Student: The surface this nanobody covers lies on a death-on-curing family toxin from a type II toxin-antitoxin system of Halobacteria. Both chains are numbered sequentially, without antibody conventions.

Target: MESVLQYVSEGFFGEVPETVHEKAVHLMRLLVADHPFVDGNKRTALRTVVVFYMLNGYLFDYGDEIRALLHRFATDEAAVDIQTAVIYFRACARRN

Starting nanobody: EVQLVESGGGLVQAGGSLRLSCVASGIDVSDSLMAWYRQPPGNERDWVATIVDGYTAYADSVKGRFTVSRDNAKNTLYLQMNSLEPEDTATYYCWDDTGGIWGQGTLVTVSS

In silico complex, binder last:
């Protein structure tokens, strides 16, 4: 967990800065896609994203659509439109 | 079946304290992401506090006054509310991520 959080926080080789929402979507993608057959992996990924948002001053107040997104990351990652996922995450994230 | 039962609400004068309880069954509180929300009269439900693993977070309006905690042996989530203000008047709800459900709520009324 720490290594993945550190990676996401620093961005890809320090090039283009990503928003917190872009980082959160990439974090979820990495956690789900790395271990698609591990029981409870989707729940762990979701909770990790919640913690990531908390550390950045946000509540991640997701709705039912998150379940479908997690499923698609686990089963058909290439079909997930990352920009649409970022828009959804931003809509669910509230500054606390 | 997951059930959440809130209690501990009541009428309290401004500056007072209350502790809310949320007794859970069908889940293990220690393994859950849990939160408190509140719904002021005539308004939408607002987030209050979240606890997950060793991490807690609070809405700015309650930070420093409210503390979320849990007792794993009793399978219970708590919200300690200190220095209550009339703006804290609301029905308070417990929520967990495993079942994705809400409790029935407990009413807190803070009089000036």
């Amino acid at each position: 967990m720490e290594s993945v959080l550190q990676y996401v926080s620093e961005g890809f080789f320090g090039e283009v800065p990503e928003t917190v929402h872009e980082k959160a979507v990439h974090l979820m993608r990495l956690l789900v896609a790395d271990h698609p057959f591990v029981d409870g992996n989707k729940r762990t990924a979701l909770r990790t994203v919640v913690v990531f948002y908390m550390l950045n001053g946000y509540l991640f107040d997701y709705g039912d659509e998150i379940r479908a997104l997690l499923h698609r990351f686990a089963t058909d990652e290439a079909a997930v439109d990352i920009q649409t996922a970022v828009i959804y995450f931003r809509a669910c994230a509230r500054r606390n | 079946e997951v059930q959440l039962v809130e209690s501990g609400g009541g009428l309290v004068q401004a500056g007072g304290s209350l502790r809310l309880s949320c007794v859970a069954s069908g889940i293990d509180v220690s393994d859950s992401l849990m939160a408190w929300y509140r719904q002021p009269p005539g308004n939408e439900r607002d987030w209050v506090a979240t606890i997950v693993d060793g991490y807690t977070a609070y809405a700015d309006s309650v930070k420093g006054r409210f503390t979320v905690s849990r007792d794993n042996a009793k399978n219970t989530l708590y919200l300690q509310m200190n220095s209550l203000e009339p703006e804290d008047t609301a029905t308070y709800y417990c929520w967990d991520d495993t079942g994705g459900i809400w409790g029935q709520g407990t009413l807190v009324t803070v009089s000036s």

What is that surface like?

Tutor: Target helices present positively charged Arg47 and Arg67 and hydrophobic Val50, Val51, Met54 and Leu55. Leu59 lies on a strand, Asp61 and Asn96 in loops. All structures and binding effects here are computed, not measured.

Student: The first substitution is T98L, in CDR3, where Thr98 hydrogen-bonds to target Arg47. Is the mutant predicted to bind less well than the starting design?

Tutor: Yes, weaker binding is predicted, and the mutant cannot be placed reliably. Leucine lacks the hydroxyl and probably suits this charged area poorly.

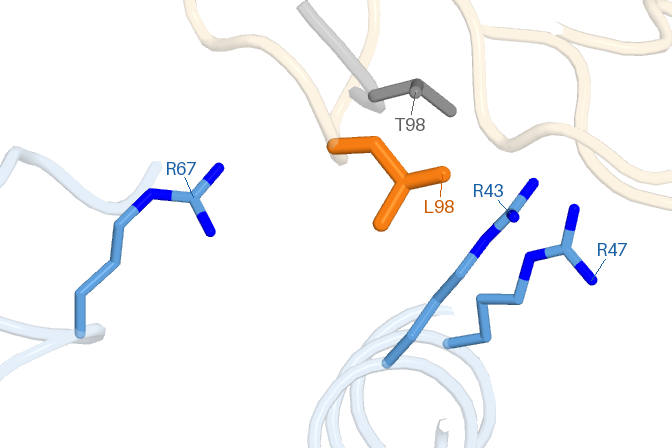
T98L near target Arg43, Arg47 and Arg67, with the old side chain gray, the new one orange and target residues blue. The close-ups each come from a single predicted structure, whose polar contacts are dashed; the discussion ignores those that don't recur across predictions.

Student: In CDR1, Leu33 rests against target Arg47 and Val50. Is L33I a gain or a loss?

Tutor: A predicted gain, so it joins the incumbent, our best design so far. Ile33 lies against Leu46 and Arg47. Binder Asp53 takes over the Arg47 salt bridge from Asp97, which now hydrogen-bonds to target Tyr62. Binder Thr98 loses its Arg47 bond, and Tyr55 reaches target Met54. Isoleucine's earlier branching may seat the loops differently.

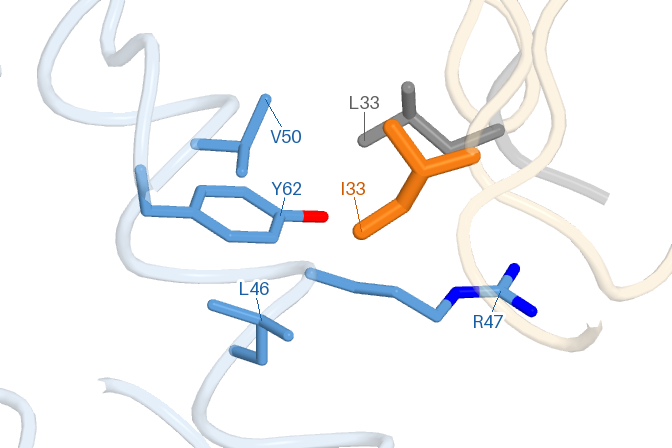
L33I with target Leu46, Arg47, Val50 and Tyr62.

Student: Val52, in CDR2, packs against target Arg47 and Val51. What's the binding outcome of V52E?

Tutor: A large predicted reduction, with no dependable placement. Despite the nearby arginine, a longer, charged side chain probably fits badly against this hydrophobic patch.

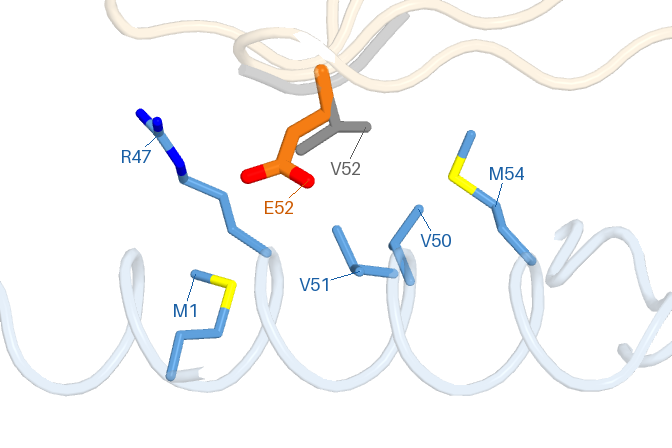
V52E laid onto the earlier design's pose, with target Met1, Arg47, Val50, Val51 and Met54.

Student: Tyr55, also in CDR2, covers target Val51, Met54 and Leu55. Comment on whether Y55W favours binding.

Tutor: It is predicted to disfavour binding, and the pose becomes uncertain. Tryptophan is aromatic too, but its larger rings may not settle there.

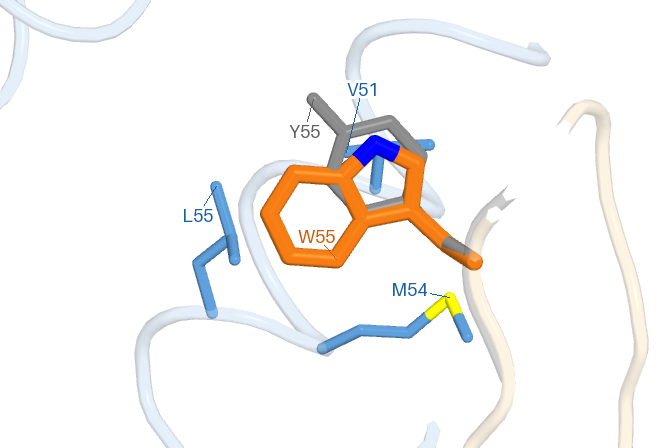
Y55W laid onto the earlier design's pose, with target Val51, Met54 and Leu55.

Student: Asp97, in CDR3, leans on and hydrogen-bonds to target Tyr62, while its backbone bonds to Arg67. What's the likely effect of D97W?

Tutor: Likely a large loss in binding. No convincing complex emerges; I suspect there is too little room for tryptophan.

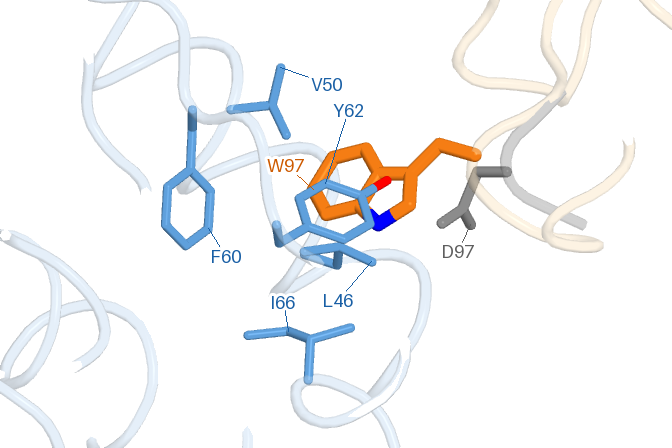
D97W laid onto the earlier design's pose, with target Leu46, Val50, Phe60, Tyr62 and Ile66.

Student: Ala59, in CDR2, has no consistent target contact. I only have budget for improvements. Does A59Y qualify?

Tutor: It doesn't; predicted binding is flat, so alanine stays. The tyrosine only grazes target Asn96, apparently too peripheral to help.

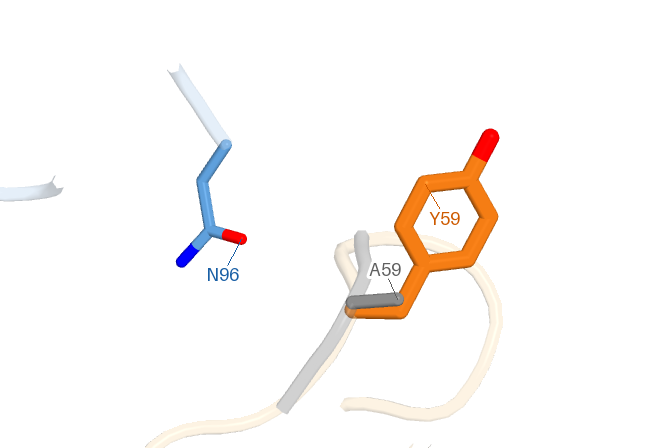
A59Y with target Asn96.

Student: Ile33 contacts target Leu46 and Arg47. Is I33H expected to bind less well than the incumbent?

Tutor: Yes, weaker binding is expected. Histidine shifts to Val50 and Tyr62, hydrogen-bonding to the latter. That bond seemingly cannot replace isoleucine's hydrophobic fit.

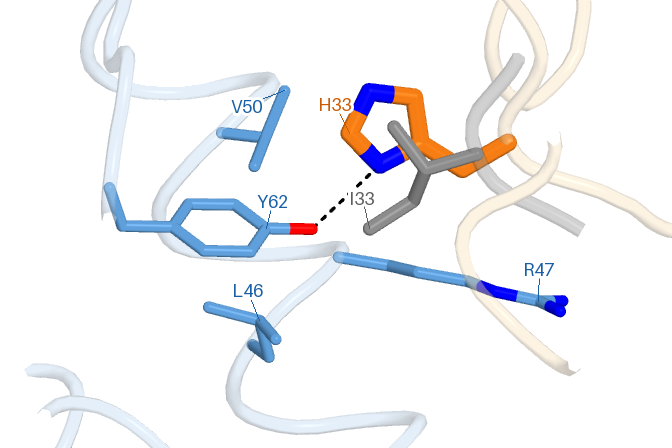
I33H with target Leu46, Arg47, Val50 and Tyr62.

Student: Is I33N, replacing that same isoleucine, a gain or a loss?

Tutor: A large predicted loss, without a trustworthy pose. Asparagine is fairly similar in size but polar, which again suggests this position needs hydrocarbon.

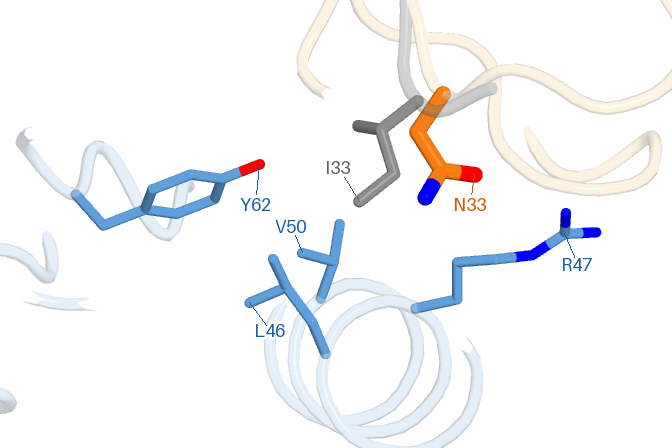
I33N laid onto the earlier design's pose, with target Leu46, Arg47, Val50 and Tyr62.

Student: Ser32, in CDR1, makes no lasting contact with the target. What's the binding outcome of S32D?

Tutor: A predicted improvement, and we keep it. Asp32 only brushes target Arg43 and Arg47, but opposite charges attract at a distance, which may explain the gain. Binder Thr50 also replaces Tyr55 against target Met54.

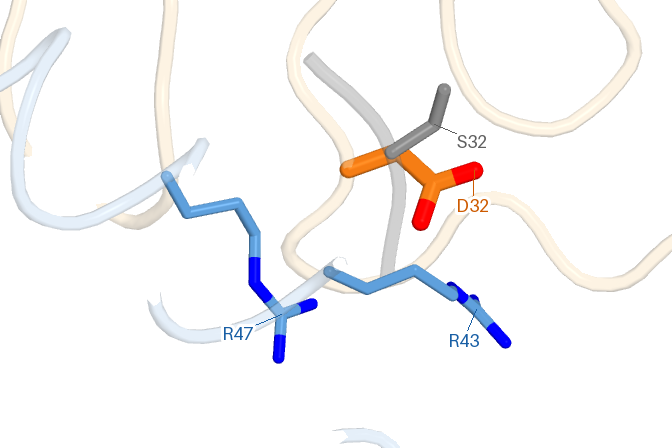
S32D with target Arg43 and Arg47.

Student: Next door, Asp31 makes a backbone hydrogen bond to target Arg47. Comment on whether D31V favours binding.

Tutor: The prediction is that it disfavours binding. The backbone bond survives, but binder Ile33 loses a contact it has made with target Val50. Removing a negative charge near the arginines plausibly costs something too.

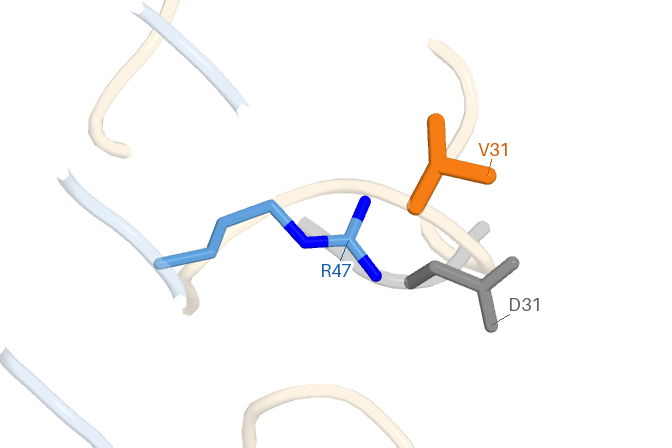
D31V with target Arg47.

Student: Tyr55 now sits on target Val51 and Leu55. What's the likely effect of Y55R?

Tutor: Likely a large loss, with no reliable pose. Arginine brings positive charge to a hydrophobic patch on an arginine-bearing helix. Together with the tryptophan mutant, this suggests both size and chemistry matter.

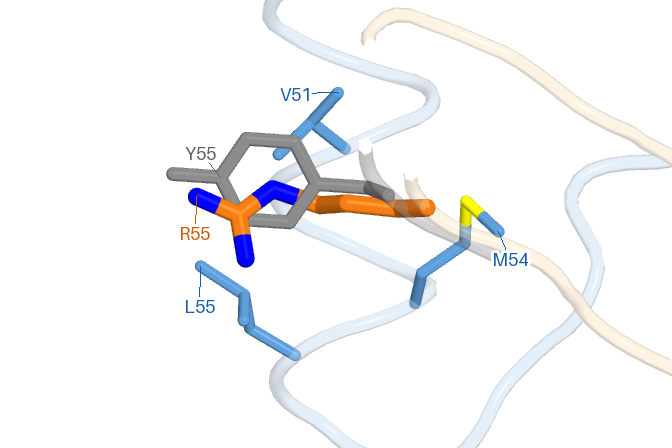
Y55R with target Val51, Met54 and Leu55.

Student: Thr98 now makes only glancing contact with target Arg43. Does T98S qualify as an improvement?

Tutor: It doesn't; modelled binding is about level, and threonine stays. Serine hydrogen-bonds to Arg43 without evident benefit. Either small hydroxyl-bearing residue seems acceptable where leucine is not.

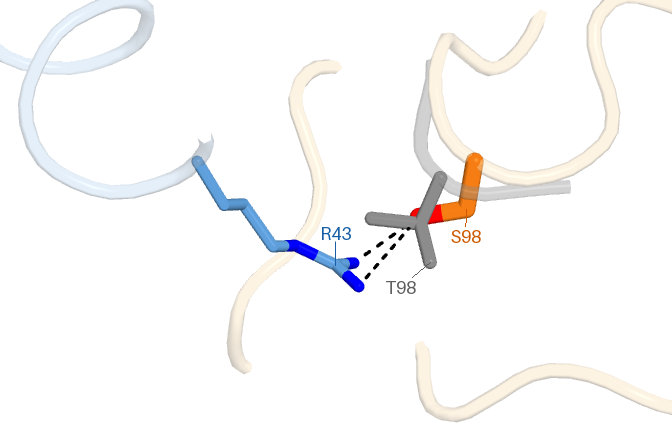
T98S with target Arg43.

Student: Val52 currently nestles among target Arg47, Val50, Val51 and Met54. Is weaker binding predicted for V52L?

Tutor: Yes, much weaker binding is predicted. Leucine keeps the first three contacts but loses Met54. Binder Asp31 gains a backbone bond to target Arg43, and binder Thr50 meets target Leu59, so the nanobody may be shifting. Like glutamate, leucine is probably too long.

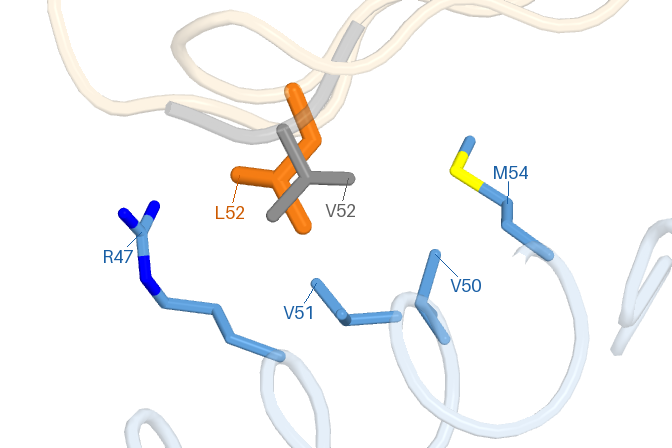
V52L with target Arg47, Val50, Val51 and Met54.

Student: Asp97 retains its contacts with target Tyr62 and Arg67, and now has a salt bridge to the latter. Is D97G a gain or a loss?

Tutor: A predicted gain, making this mutant the incumbent. Gly97 has only a backbone hydrogen bond to Tyr62, while binder Tyr55 regains target Met54 from Thr50. Given the tryptophan result, I infer a cramped spot where removing the side chain is worth more than the salt bridge.

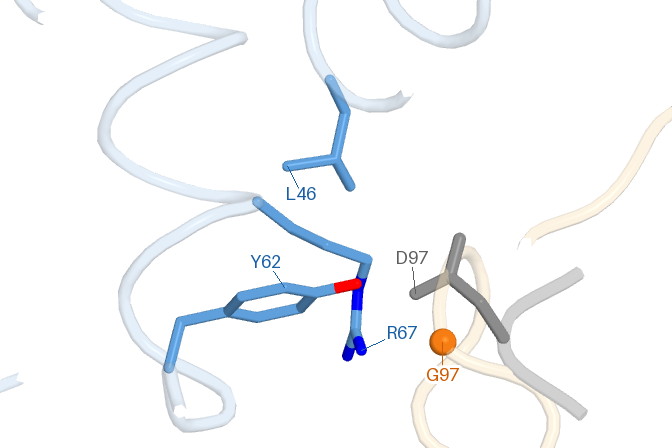
D97G with target Leu46, Tyr62 and Arg67.

Student: Asp32 just skims target Arg43. What's the binding outcome of D32F?

Tutor: A predicted reduction. The ring does pack against Arg43, but as aspartate also outdoes serine, charge seems more useful here than contact area.

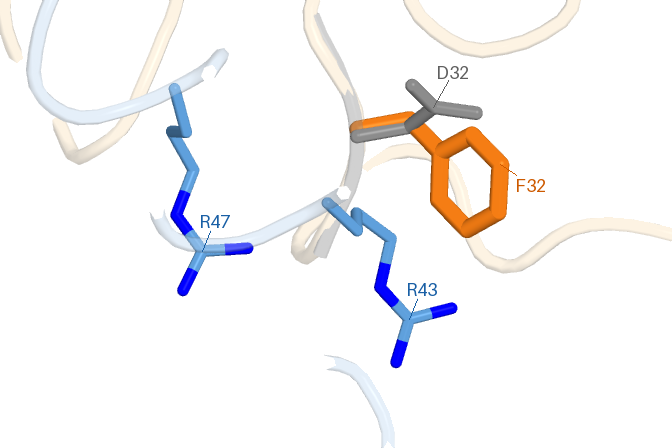
D32F with target Arg43 and Arg47.

Student: In this incumbent, Val52 touches target Arg47, Val51 and Met54. Comment on whether V52E favours binding in this setting.

Tutor: It is again predicted to disfavour binding strongly, leaving the pose unresolved. The intervening substitutions apparently make the site no more hospitable to glutamate.

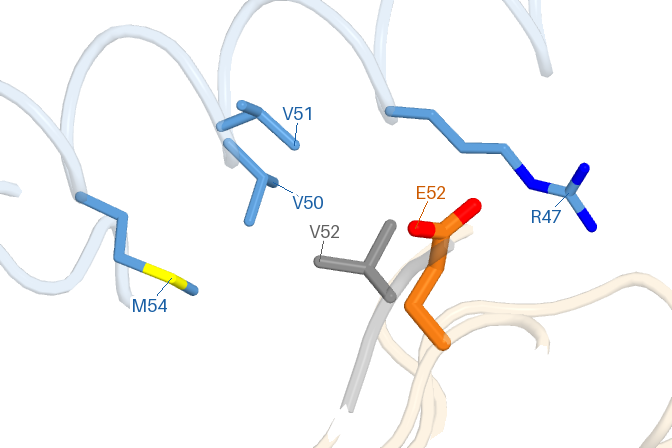
V52E with target Arg47, Val50, Val51 and Met54.

Student: Tyr58, in CDR2, lightly touches target Asn96. What's the likely effect of Y58S?

Tutor: Likely no real change, so tyrosine stays. Ser58 bonds to Asn96 through its backbone, and binder Thr50 returns to target Met54. The ring probably contributes little.

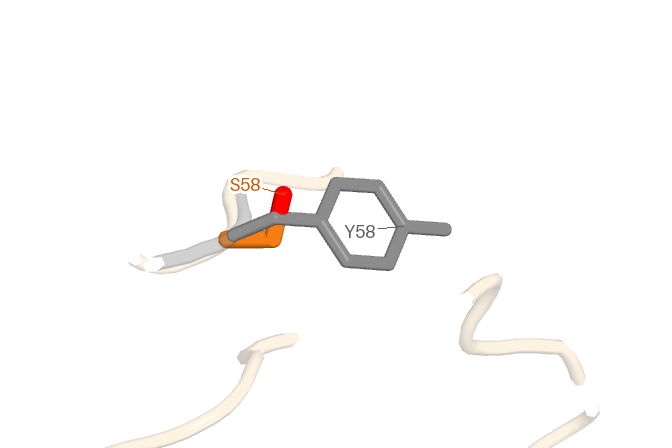
Y58S, with no target residue close enough to be drawn.

Student: Gly99, in CDR3, is in marginal contact with target Arg67. Does G99A qualify for my budget?

Tutor: It qualifies; predicted binding goes up, and it is retained. Ala99 itself hardly touches Arg67, but binder Asp32 forms a salt bridge with target Arg43, and Gly97 gains a backbone bond to Arg67. Alanine may steady the loop by restricting its backbone.

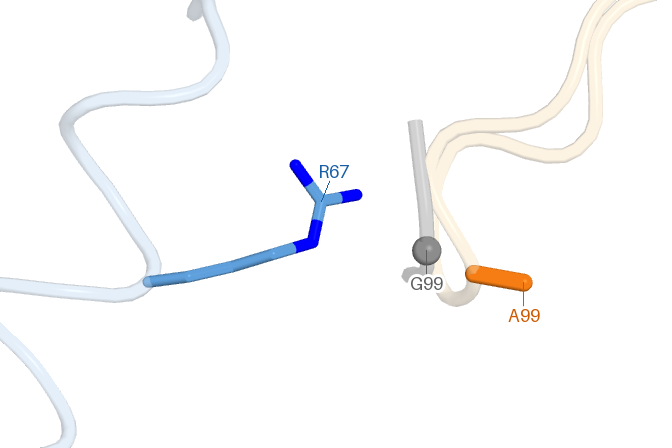
G99A with target Arg67.

Student: Which design comes out best overall?

Tutor: The one carrying S32D, L33I, D97G and G99A. Its modelled interface is confident, and its predicted binding is far better than the starting design's.

Final nanobody: EVQLVESGGGLVQAGGSLRLSCVASGIDVSDDIMAWYRQPPGNERDWVATIVDGYTAYADSVKGRFTVSRDNAKNTLYLQMNSLEPEDTATYYCWDGTAGIWGQGTLVTVSS

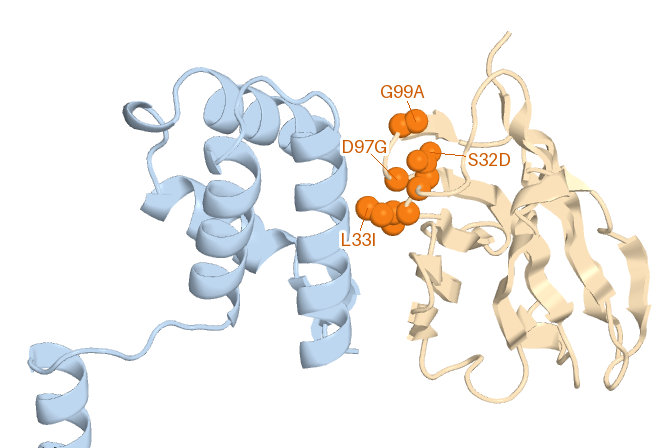
The whole final complex, with the target pale blue, the binder pale orange and side chains that differ from the start as orange spheres.

Student: So what does this target want from a binder?

Tutor: The predictions favour a closely fitted hydrophobic centre: binder Ile33 against target Leu46, Arg47 and Val50; Val52 against Arg47, Val51 and Met54; and Tyr55 over Val51, Met54 and Leu55. Beside it they favour aspartates at binder positions 31 and 32, facing target Arg47 and Arg43. In CDR3 they prefer glycine at 97, whose backbone bonds to target Tyr62 and Arg67, a small hydroxyl-bearing residue at 98, and alanine over glycine at 99.

Other modelled contacts go untested by substitution: binder Asp53 with target Arg47, Tyr37 with Asp61, Trp47 with Leu59 and Asn96, and Trp95 with Tyr62. Binder positions 58 and 59 appear tolerant.

The predictions argue against polar residues at 33, longer side chains at 52, tryptophan or arginine at 55, bulk at 97 or 98, and hydrophobic replacements at 31 or 32.